Researcher: The antibody Fv covers a helical surface and neighbouring strands and loops on an HTH crp-type domain-containing protein from Pseudomonas sp. FW305-BF6.

The target is: METRVLTMLRQLATAYGTETKKGVTITIPFTHQELAYVIGSSRVSVSYVMNDLCEKGIIEKQKGRYTILRSS

The starting binder is: VH: EVQLVESGGGLVQPKGSLKLSCAASGFTFSDFSMNWVRQAPGKGLEWVARIMRKSVNYATYYADSVKDRFTISRDDSQSMLYLQMNNLKTEDTAMYYCVRTRLLSSGASADEQREYWGQGTLVTVSA VL: DIQMTQSTSSLSASLGDRVTISCRASQDVNYILNWYQQKPDGTVKVLIYYARELASGVPSRFSGSGSGTDYSLTISNLEQEDIATYFCQQRDDYPWTFGGGTKLEIK

A model of the two together, with the target as the first chain:
């Protein structure tokens, strides 16, 4: 599940991403429900994975936009 | 056995500066992201700032009300969290709490999977 | 920014009662919502993570529910030690924001 979510987020970042100091910010809004449809999973499962990615510092959500954070 | 002890609060005039400290003990400080949360007298809680752990390059986040005036920082070698507050305003008057966010790794202990709050330190900004 | 609204600022109940405290977000917070208890002496602790996960050491009479924009904290079999102010906080979107709090008193 996590791998599928990350793959989709990276694809969105490639298509709609802007480089920032922190990483690559996805410039379009999207919902967890929309992501769940694309991945073929439930919204609850996607929300859990997205929260886990945030807690791990892999992504962040700020002012309605997700950023894939740059690792050192 | 986790302890977070804030210090450095006091009385300061508007436009003044103050630096808060939080001494952490009982856990591996560098593995945890840290926060400041404040509460104005008679009011609710307000998240102020966060600094992420070492493995995520110490990324920082601020509430809009304090951005560009406050700087969150940490010293992992001394297990210390700091909040430098500049250009203070009367609306910054509050109890300031040091907060350790939980670690969600599958290998994390029950203690590491808990959020901890300090007792707070009082900052009063008055002319 | 996401506004969190606790429409009831003060609530009075009797020992043994079941109490429900509501929290509404201005937009979907995707279950990423915590509940906090602040005792009269000012000490704060987390009760619930992720809308529904009971924090370690918190009595099972506390529970969380909800989804989307509407969330609730329920306290069953109210005890004297439950006199406190209860806050929700969303952590879905920076800046993280708290509700205004609900002060619980026992008659």
């Amino acid at each position: 599940m996590e791998t599928r979510v990350l793959t989709m987020l990276r694809q969105l970042a490639t298509a709609y991403g802007t480089e920032t100091k922190k990483g690559v910010t996805i410039t379009i809004p999207f919902t967890h429900q929309e992501l769940a449809y694309v991945i073929g999973s439930s919204r609850v499962s996607v929300s859990y994975v997205m929260n886990d990615l945030c807690e791990k510092g892999i992504i962040e959500k700020q002012k309605g936009r997700y950023t894939i954070l740059r690792s050192s | 056995e986790v302890q977070l002890v804030e210090s450095g609060g006091g009385l300061v005039q508007p436009k003044g500066s103050l630096k808060l400290s939080c001494a952490a003990s009982g856990f591996t400080f560098s593995d945890f992201s840290m926060n400041w949360v404040r509460q104005a007298p008679g009011k609710g809680l307000e998240w102020v700032a966060r600094i992420m752990r070492k493995s995520v390059n110490y990324a920082t986040y601020y509430a809009d009300s304090v951005k560009d005036r406050f700087t969150i920082s940490r010293d992992d070698s001394q297990s210390m969290l700091y909040l430098q507050m500049n250009n203070l305003k009367t609306e910054d008057t509050a109890m300031y709490y040091c907060v350790r966010t939980r670690l969600l790794s599958s290998g994390a202990s029950a203690d590491e999977q808990r959020e901890y709050w300090g007792q707070g330190t009082l900052v009063t900004v008055s002319a | 920014d996401i506004q969190m609204t606790q429409s009831t600022s003060s609530l009075s109940a009797s020992l043994g009662d079941r109490v429900t405290i509501s929290c509404r977000a201005s937009q979907d917070v995707n279950y990423i919502l915590n509940w906090y208890q602040q005792k009269p002496d000012g000490t704060v602790k987390v009760l619930i993570y992720y809308a529904r996960e009971l924090a370690s050491g918190v009595p099972s009479r506390f529970s969380g529910s909800g989804s989307g924009t509407d969330y609730s904290l329920t306290i069953s079999n109210l005890e004297q030690e439950d006199i406190a102010t209860y806050f929700c906080q969303q952590r879905d979107d920076y800046p993280w924001t708290f509700g205004g709090g609900t002060k619980l008193e026992i008659k």

Modeller: All structures and binding outcomes here are computed, not measured. H: and L: mark the binder's heavy and light chains, unprefixed residues are the target's, and numbering is sequential along each chain. The reference is the best design so far.

Researcher: Is the binder improved by L:D92E, in CDR-L3?

Modeller: It appears not; predicted binding worsens. Glutamate keeps aspartate's salt bridge to K61 and adds packing there and a hydrogen bond to Y66, but H:R53 loses its bond to the E55 backbone. The extra length may shift the fit.

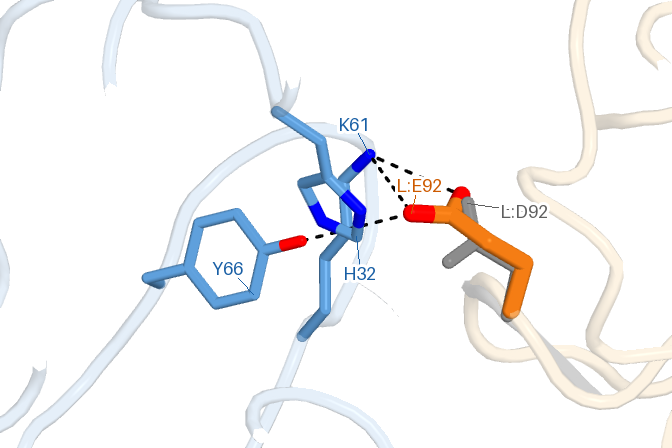
L:D92E near H32, K61 and Y66, with the old side chain gray, the new one orange and target residues blue. Here and below, any dashes link polar atoms that lie close in one sampled model; the text follows the consensus of the predictions, so the two can differ.

Researcher: Does L:D92V make it stick better?

Modeller: No, predicted binding is far worse, and no reliable pose emerges. Valine cannot form the K61 salt bridge, which probably contributes.

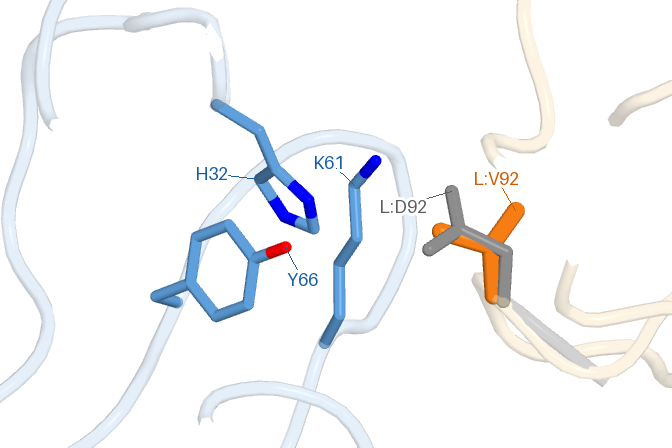
L:D92V laid onto the reference pose, beside H32, K61 and Y66.

Researcher: Is L:D92K predicted to bind more strongly?

Modeller: No, far more weakly, with its placement uncertain. A positive charge replacing the partner of K61 would presumably repel that lysine.

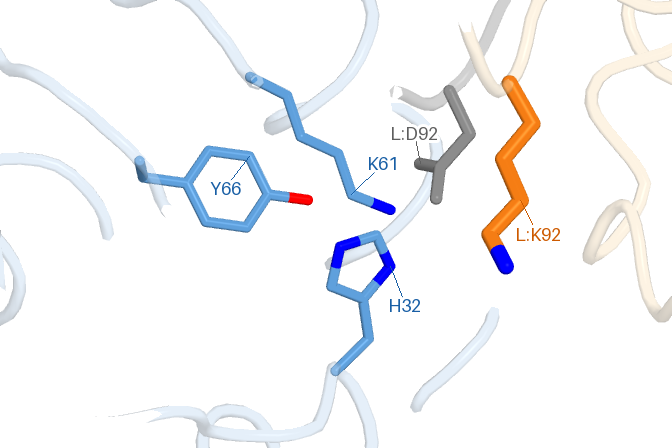
L:D92K with H32, K61 and Y66.

Researcher: Does L:N30S, in CDR-L1, gain or lose affinity?

Modeller: It loses much of its predicted affinity. Asparagine both packs against and hydrogen-bonds to the target's histidine H32. Serine keeps only the packing, perhaps being too short to make the bond.

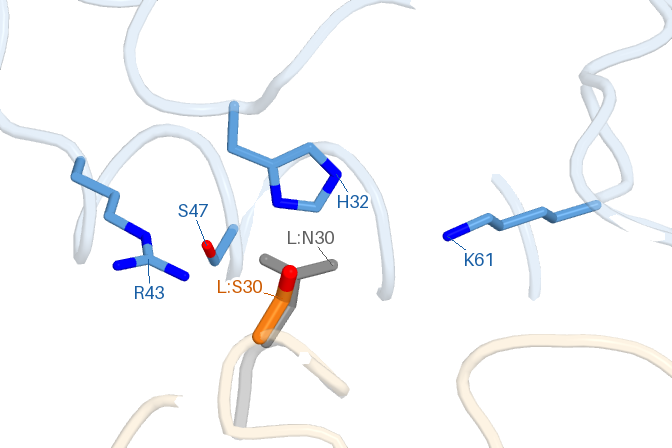
L:N30S with H32, R43, S47 and K61.

Researcher: How does H:M52K, in CDR-H2, change binding?

Modeller: It sharply erodes modelled binding. Methionine only grazes C54 and G57. Lysine hydrogen-bonds to the C54 backbone, but the backbone bond from H:T60 to K22 disappears. Sheltering a charge here may cost more than the new bond repays.

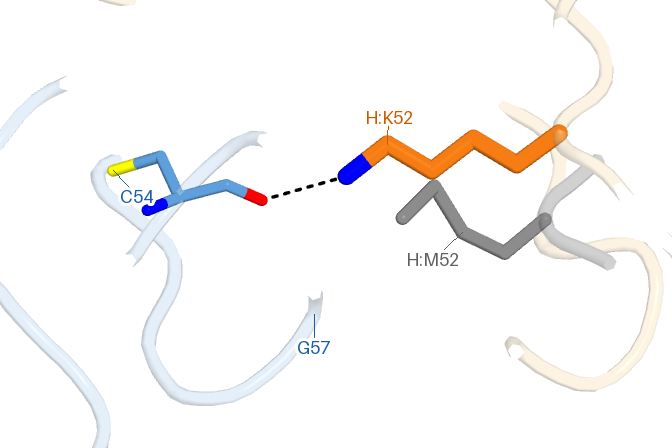
H:M52K with C54 and G57.

Researcher: Could L:Y31T/L:D93H give a tighter hold?

Modeller: No, a far looser one is predicted, without a dependable pose. In the reference, CDR-L1's tyrosine packs on V44, while CDR-L3's aspartate lies along K61, Q62 and K63 and hydrogen-bonds to the backbone from Q62 to G64. Either substitution could be responsible.

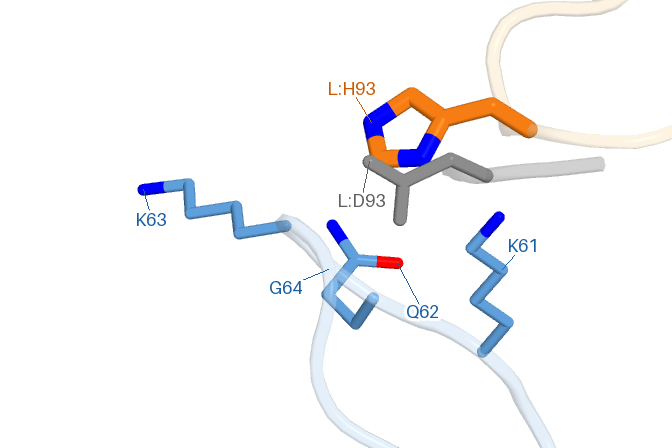
L:D93H with K61, Q62, K63 and G64.

Researcher: Is the binder improved by H:V56W, in CDR-H2?

Modeller: It appears not; predicted binding falls steeply, and the pose is unresolved. Valine rests against G57, where the target's backbone is close, so tryptophan may simply be too bulky.

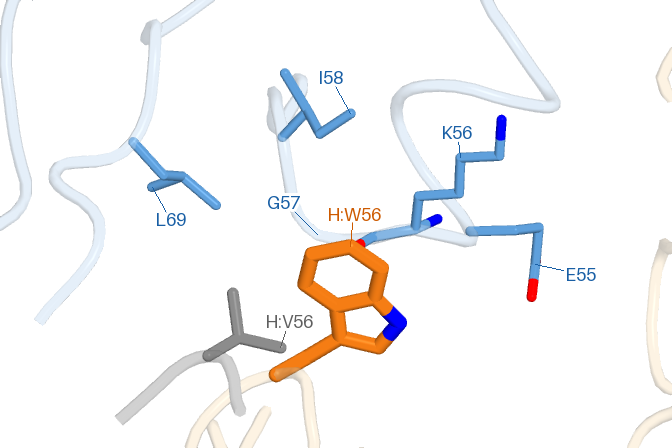
H:V56W with E55, K56, G57, I58 and L69.

Researcher: Does L:Y94E, in CDR-L3, make it stick better?

Modeller: No, modelled binding is far worse. Tyrosine packs on Q62, and its backbone pairs with those of K61 and K63. Glutamate retains only the K61 pairing and sits close to E60, where like charges probably repel.

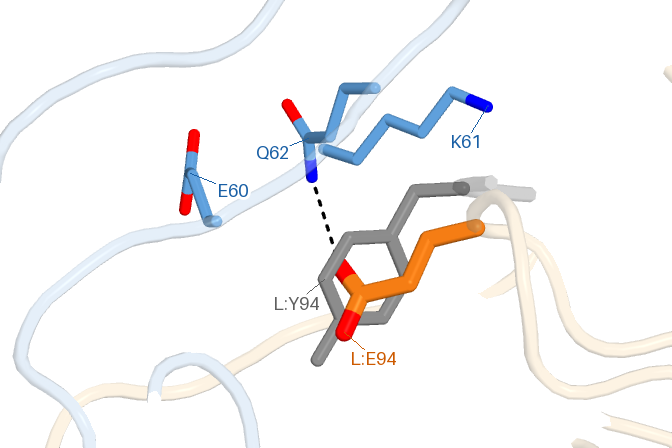
L:Y94E with E60, K61 and Q62.

Researcher: Is L:N30R predicted to bind more strongly?

Modeller: No, far more weakly, and it finds no convincing pose. Asparagine's compact amide fits against H32; a long, positive arginine may suit neither the space nor nearby K61.

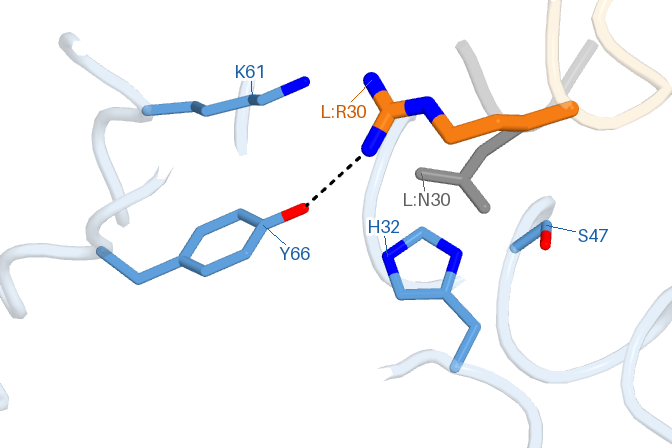
L:N30R with H32, S47, K61 and Y66.

Researcher: Does L:D92G gain or lose affinity?

Modeller: It loses predicted affinity. The salt bridge gives way to a faint touch on K61, and L:D93 stops packing on Q62. Taken together, the variants here suggest that both aspartate's charge and its short reach matter.

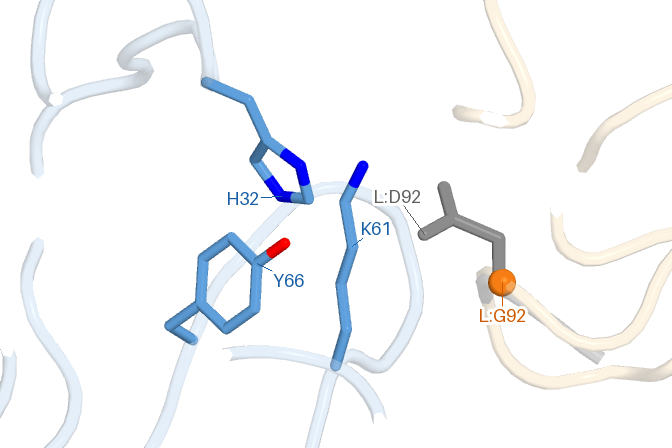
L:D92G with H32, K61 and Y66.

Researcher: How does H:V56E change binding?

Modeller: It greatly erodes computed binding. Glutamate still packs on G57, but H:R53 loses its bond to the E55 backbone and L:D93 its bond to the Q62 backbone. A longer, charged side chain may unsettle the whole fit.

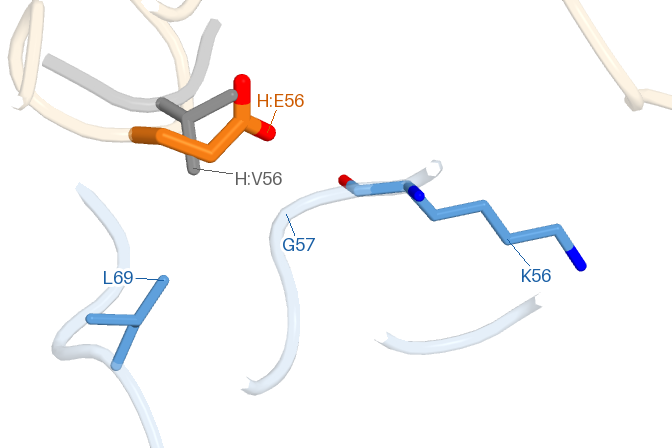
H:V56E with K56, G57 and L69.

Researcher: Could L:I32V/L:Y50T, in CDR-L1 and CDR-L2, give a tighter hold?

Modeller: Yes, a tighter hold is predicted, and this becomes the reference. Valine packs on N51 as isoleucine did. Threonine gives up tyrosine's packing on Y48 and N51 and its bond to the Y48 backbone, instead bonding to Y48 through its own backbone. H:K54 and H:S55 gain backbone bonds to S72 and H:V56 reaches L69, though H:R53 loses its E55 backbone bond. Less bulk against the helix may let the binder settle differently, but neither substitution can be credited alone.

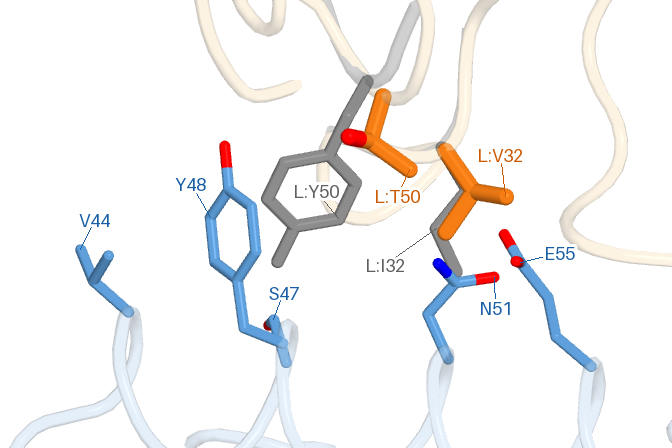
L:I32V/L:Y50T with V44, S47, Y48, N51 and E55.

Researcher: Is the binder improved by L:N30F/L:Y94H?

Modeller: It appears not; predicted binding worsens. Phenylalanine keeps the packing on H32 but cannot make the hydrogen bond to R43 that asparagine forms in this reference. Histidine preserves tyrosine's contacts and adds a bond to the K61 backbone. L:D92 gains packing on K61, yet the contacts of H:V56 with G57, L:Y31 with S47 and L:T50 with Y48 go. The two substitutions' effects cannot be separated.

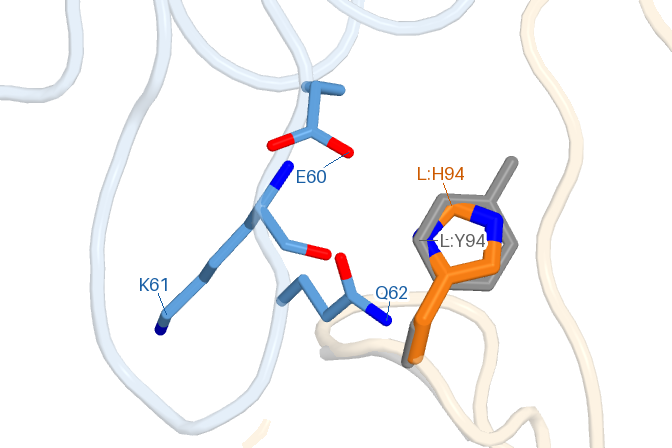
L:Y94H with E60, K61 and Q62.

Researcher: Does H:V56A make it stick better?

Modeller: Yes, predicted binding improves, so it joins the reference. Alanine trades valine's packing on G57 and L69 for a light brush with K56 and G57, and the backbone bonds to S72 go. However, H:R50 gains a salt bridge to E55, and H:R53 switches its bond from the K56 backbone to that of E55. Given the tryptophan and glutamate results, a small, neutral residue seems to leave the loop room to engage E55.

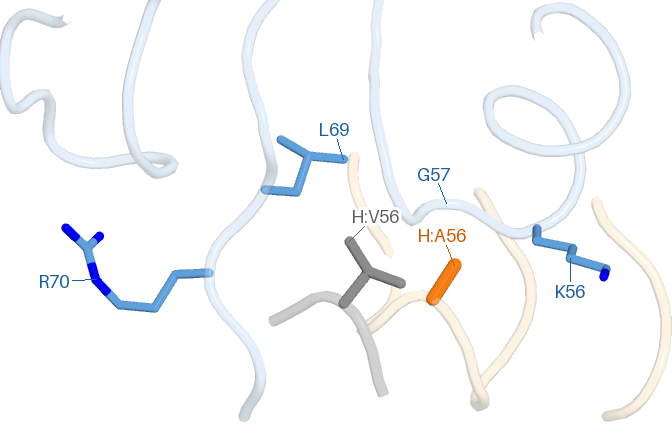
H:V56A with K56, G57, L69 and R70.

Researcher: Is H:G107P, in CDR-H3, predicted to bind more strongly?

Modeller: Yes, it appears to, and it is kept. Neither glycine nor proline touches the target consistently, but H:R53 exchanges its bond to the E55 backbone for a salt bridge with that residue. Proline may stiffen the loop, though the contacts do not establish the cause.

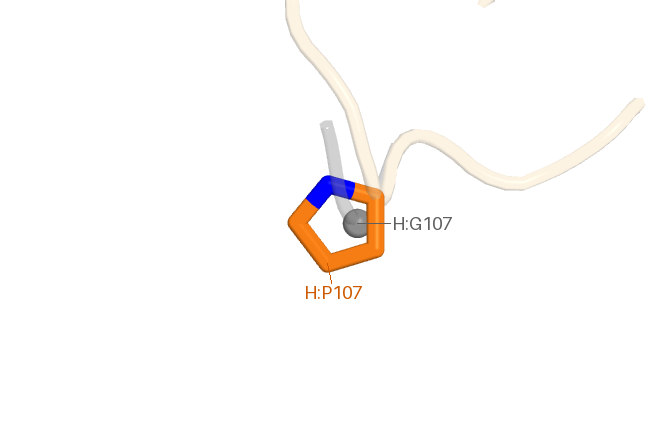
H:G107P, with no target residue close enough to be drawn.

Researcher: Which design is best overall?

Modeller: The one carrying L:I32V/L:Y50T/H:V56A/H:G107P, with a confidently modelled interface and far better predicted binding than the start.

Its sequence is: VH: EVQLVESGGGLVQPKGSLKLSCAASGFTFSDFSMNWVRQAPGKGLEWVARIMRKSANYATYYADSVKDRFTISRDDSQSMLYLQMNNLKTEDTAMYYCVRTRLLSSPASADEQREYWGQGTLVTVSA VL: DIQMTQSTSSLSASLGDRVTISCRASQDVNYVLNWYQQKPDGTVKVLIYTARELASGVPSRFSGSGSGTDYSLTISNLEQEDIATYFCQQRDDYPWTFGGGTKLEIK

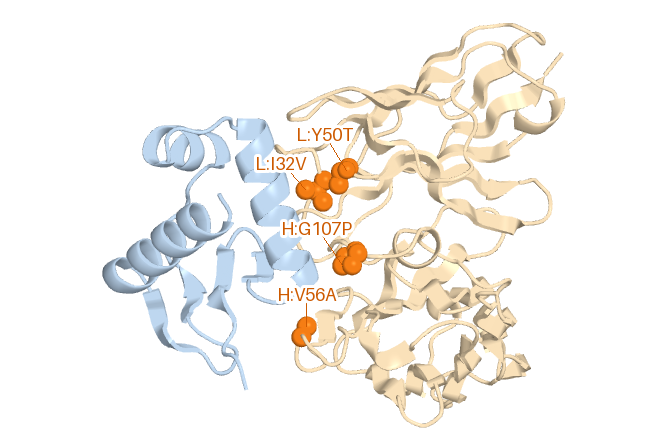
The final complex, with the target pale blue, the binder pale orange and side chains that differ from the start as orange spheres.

Researcher: What does this target want from a binder?

Modeller: The predictions favor a CDR-L3 that follows the target from K61 to G64: a short acid at L:92 for K61, L:D93 bonding to the backbone, and an uncharged ring at L:94 against Q62. L:30 prefers asparagine, beside H32 and R43, while L:Y31 covers V44 and S47.

The modelled interface also pairs L:D28 with R43, L:D1 and H:D64 with K63, H:Y61 with E60, and H:R53 and H:L104 with E55, although none of these was varied.

Smaller side chains are favored at H:56 and, as a pair, at L:32 and L:50, along with proline at H:107. The predictions argue against bulk or an acid at H:56, lysine at H:52, an acid near E60 at L:94, and replacing L:D92 or L:N30.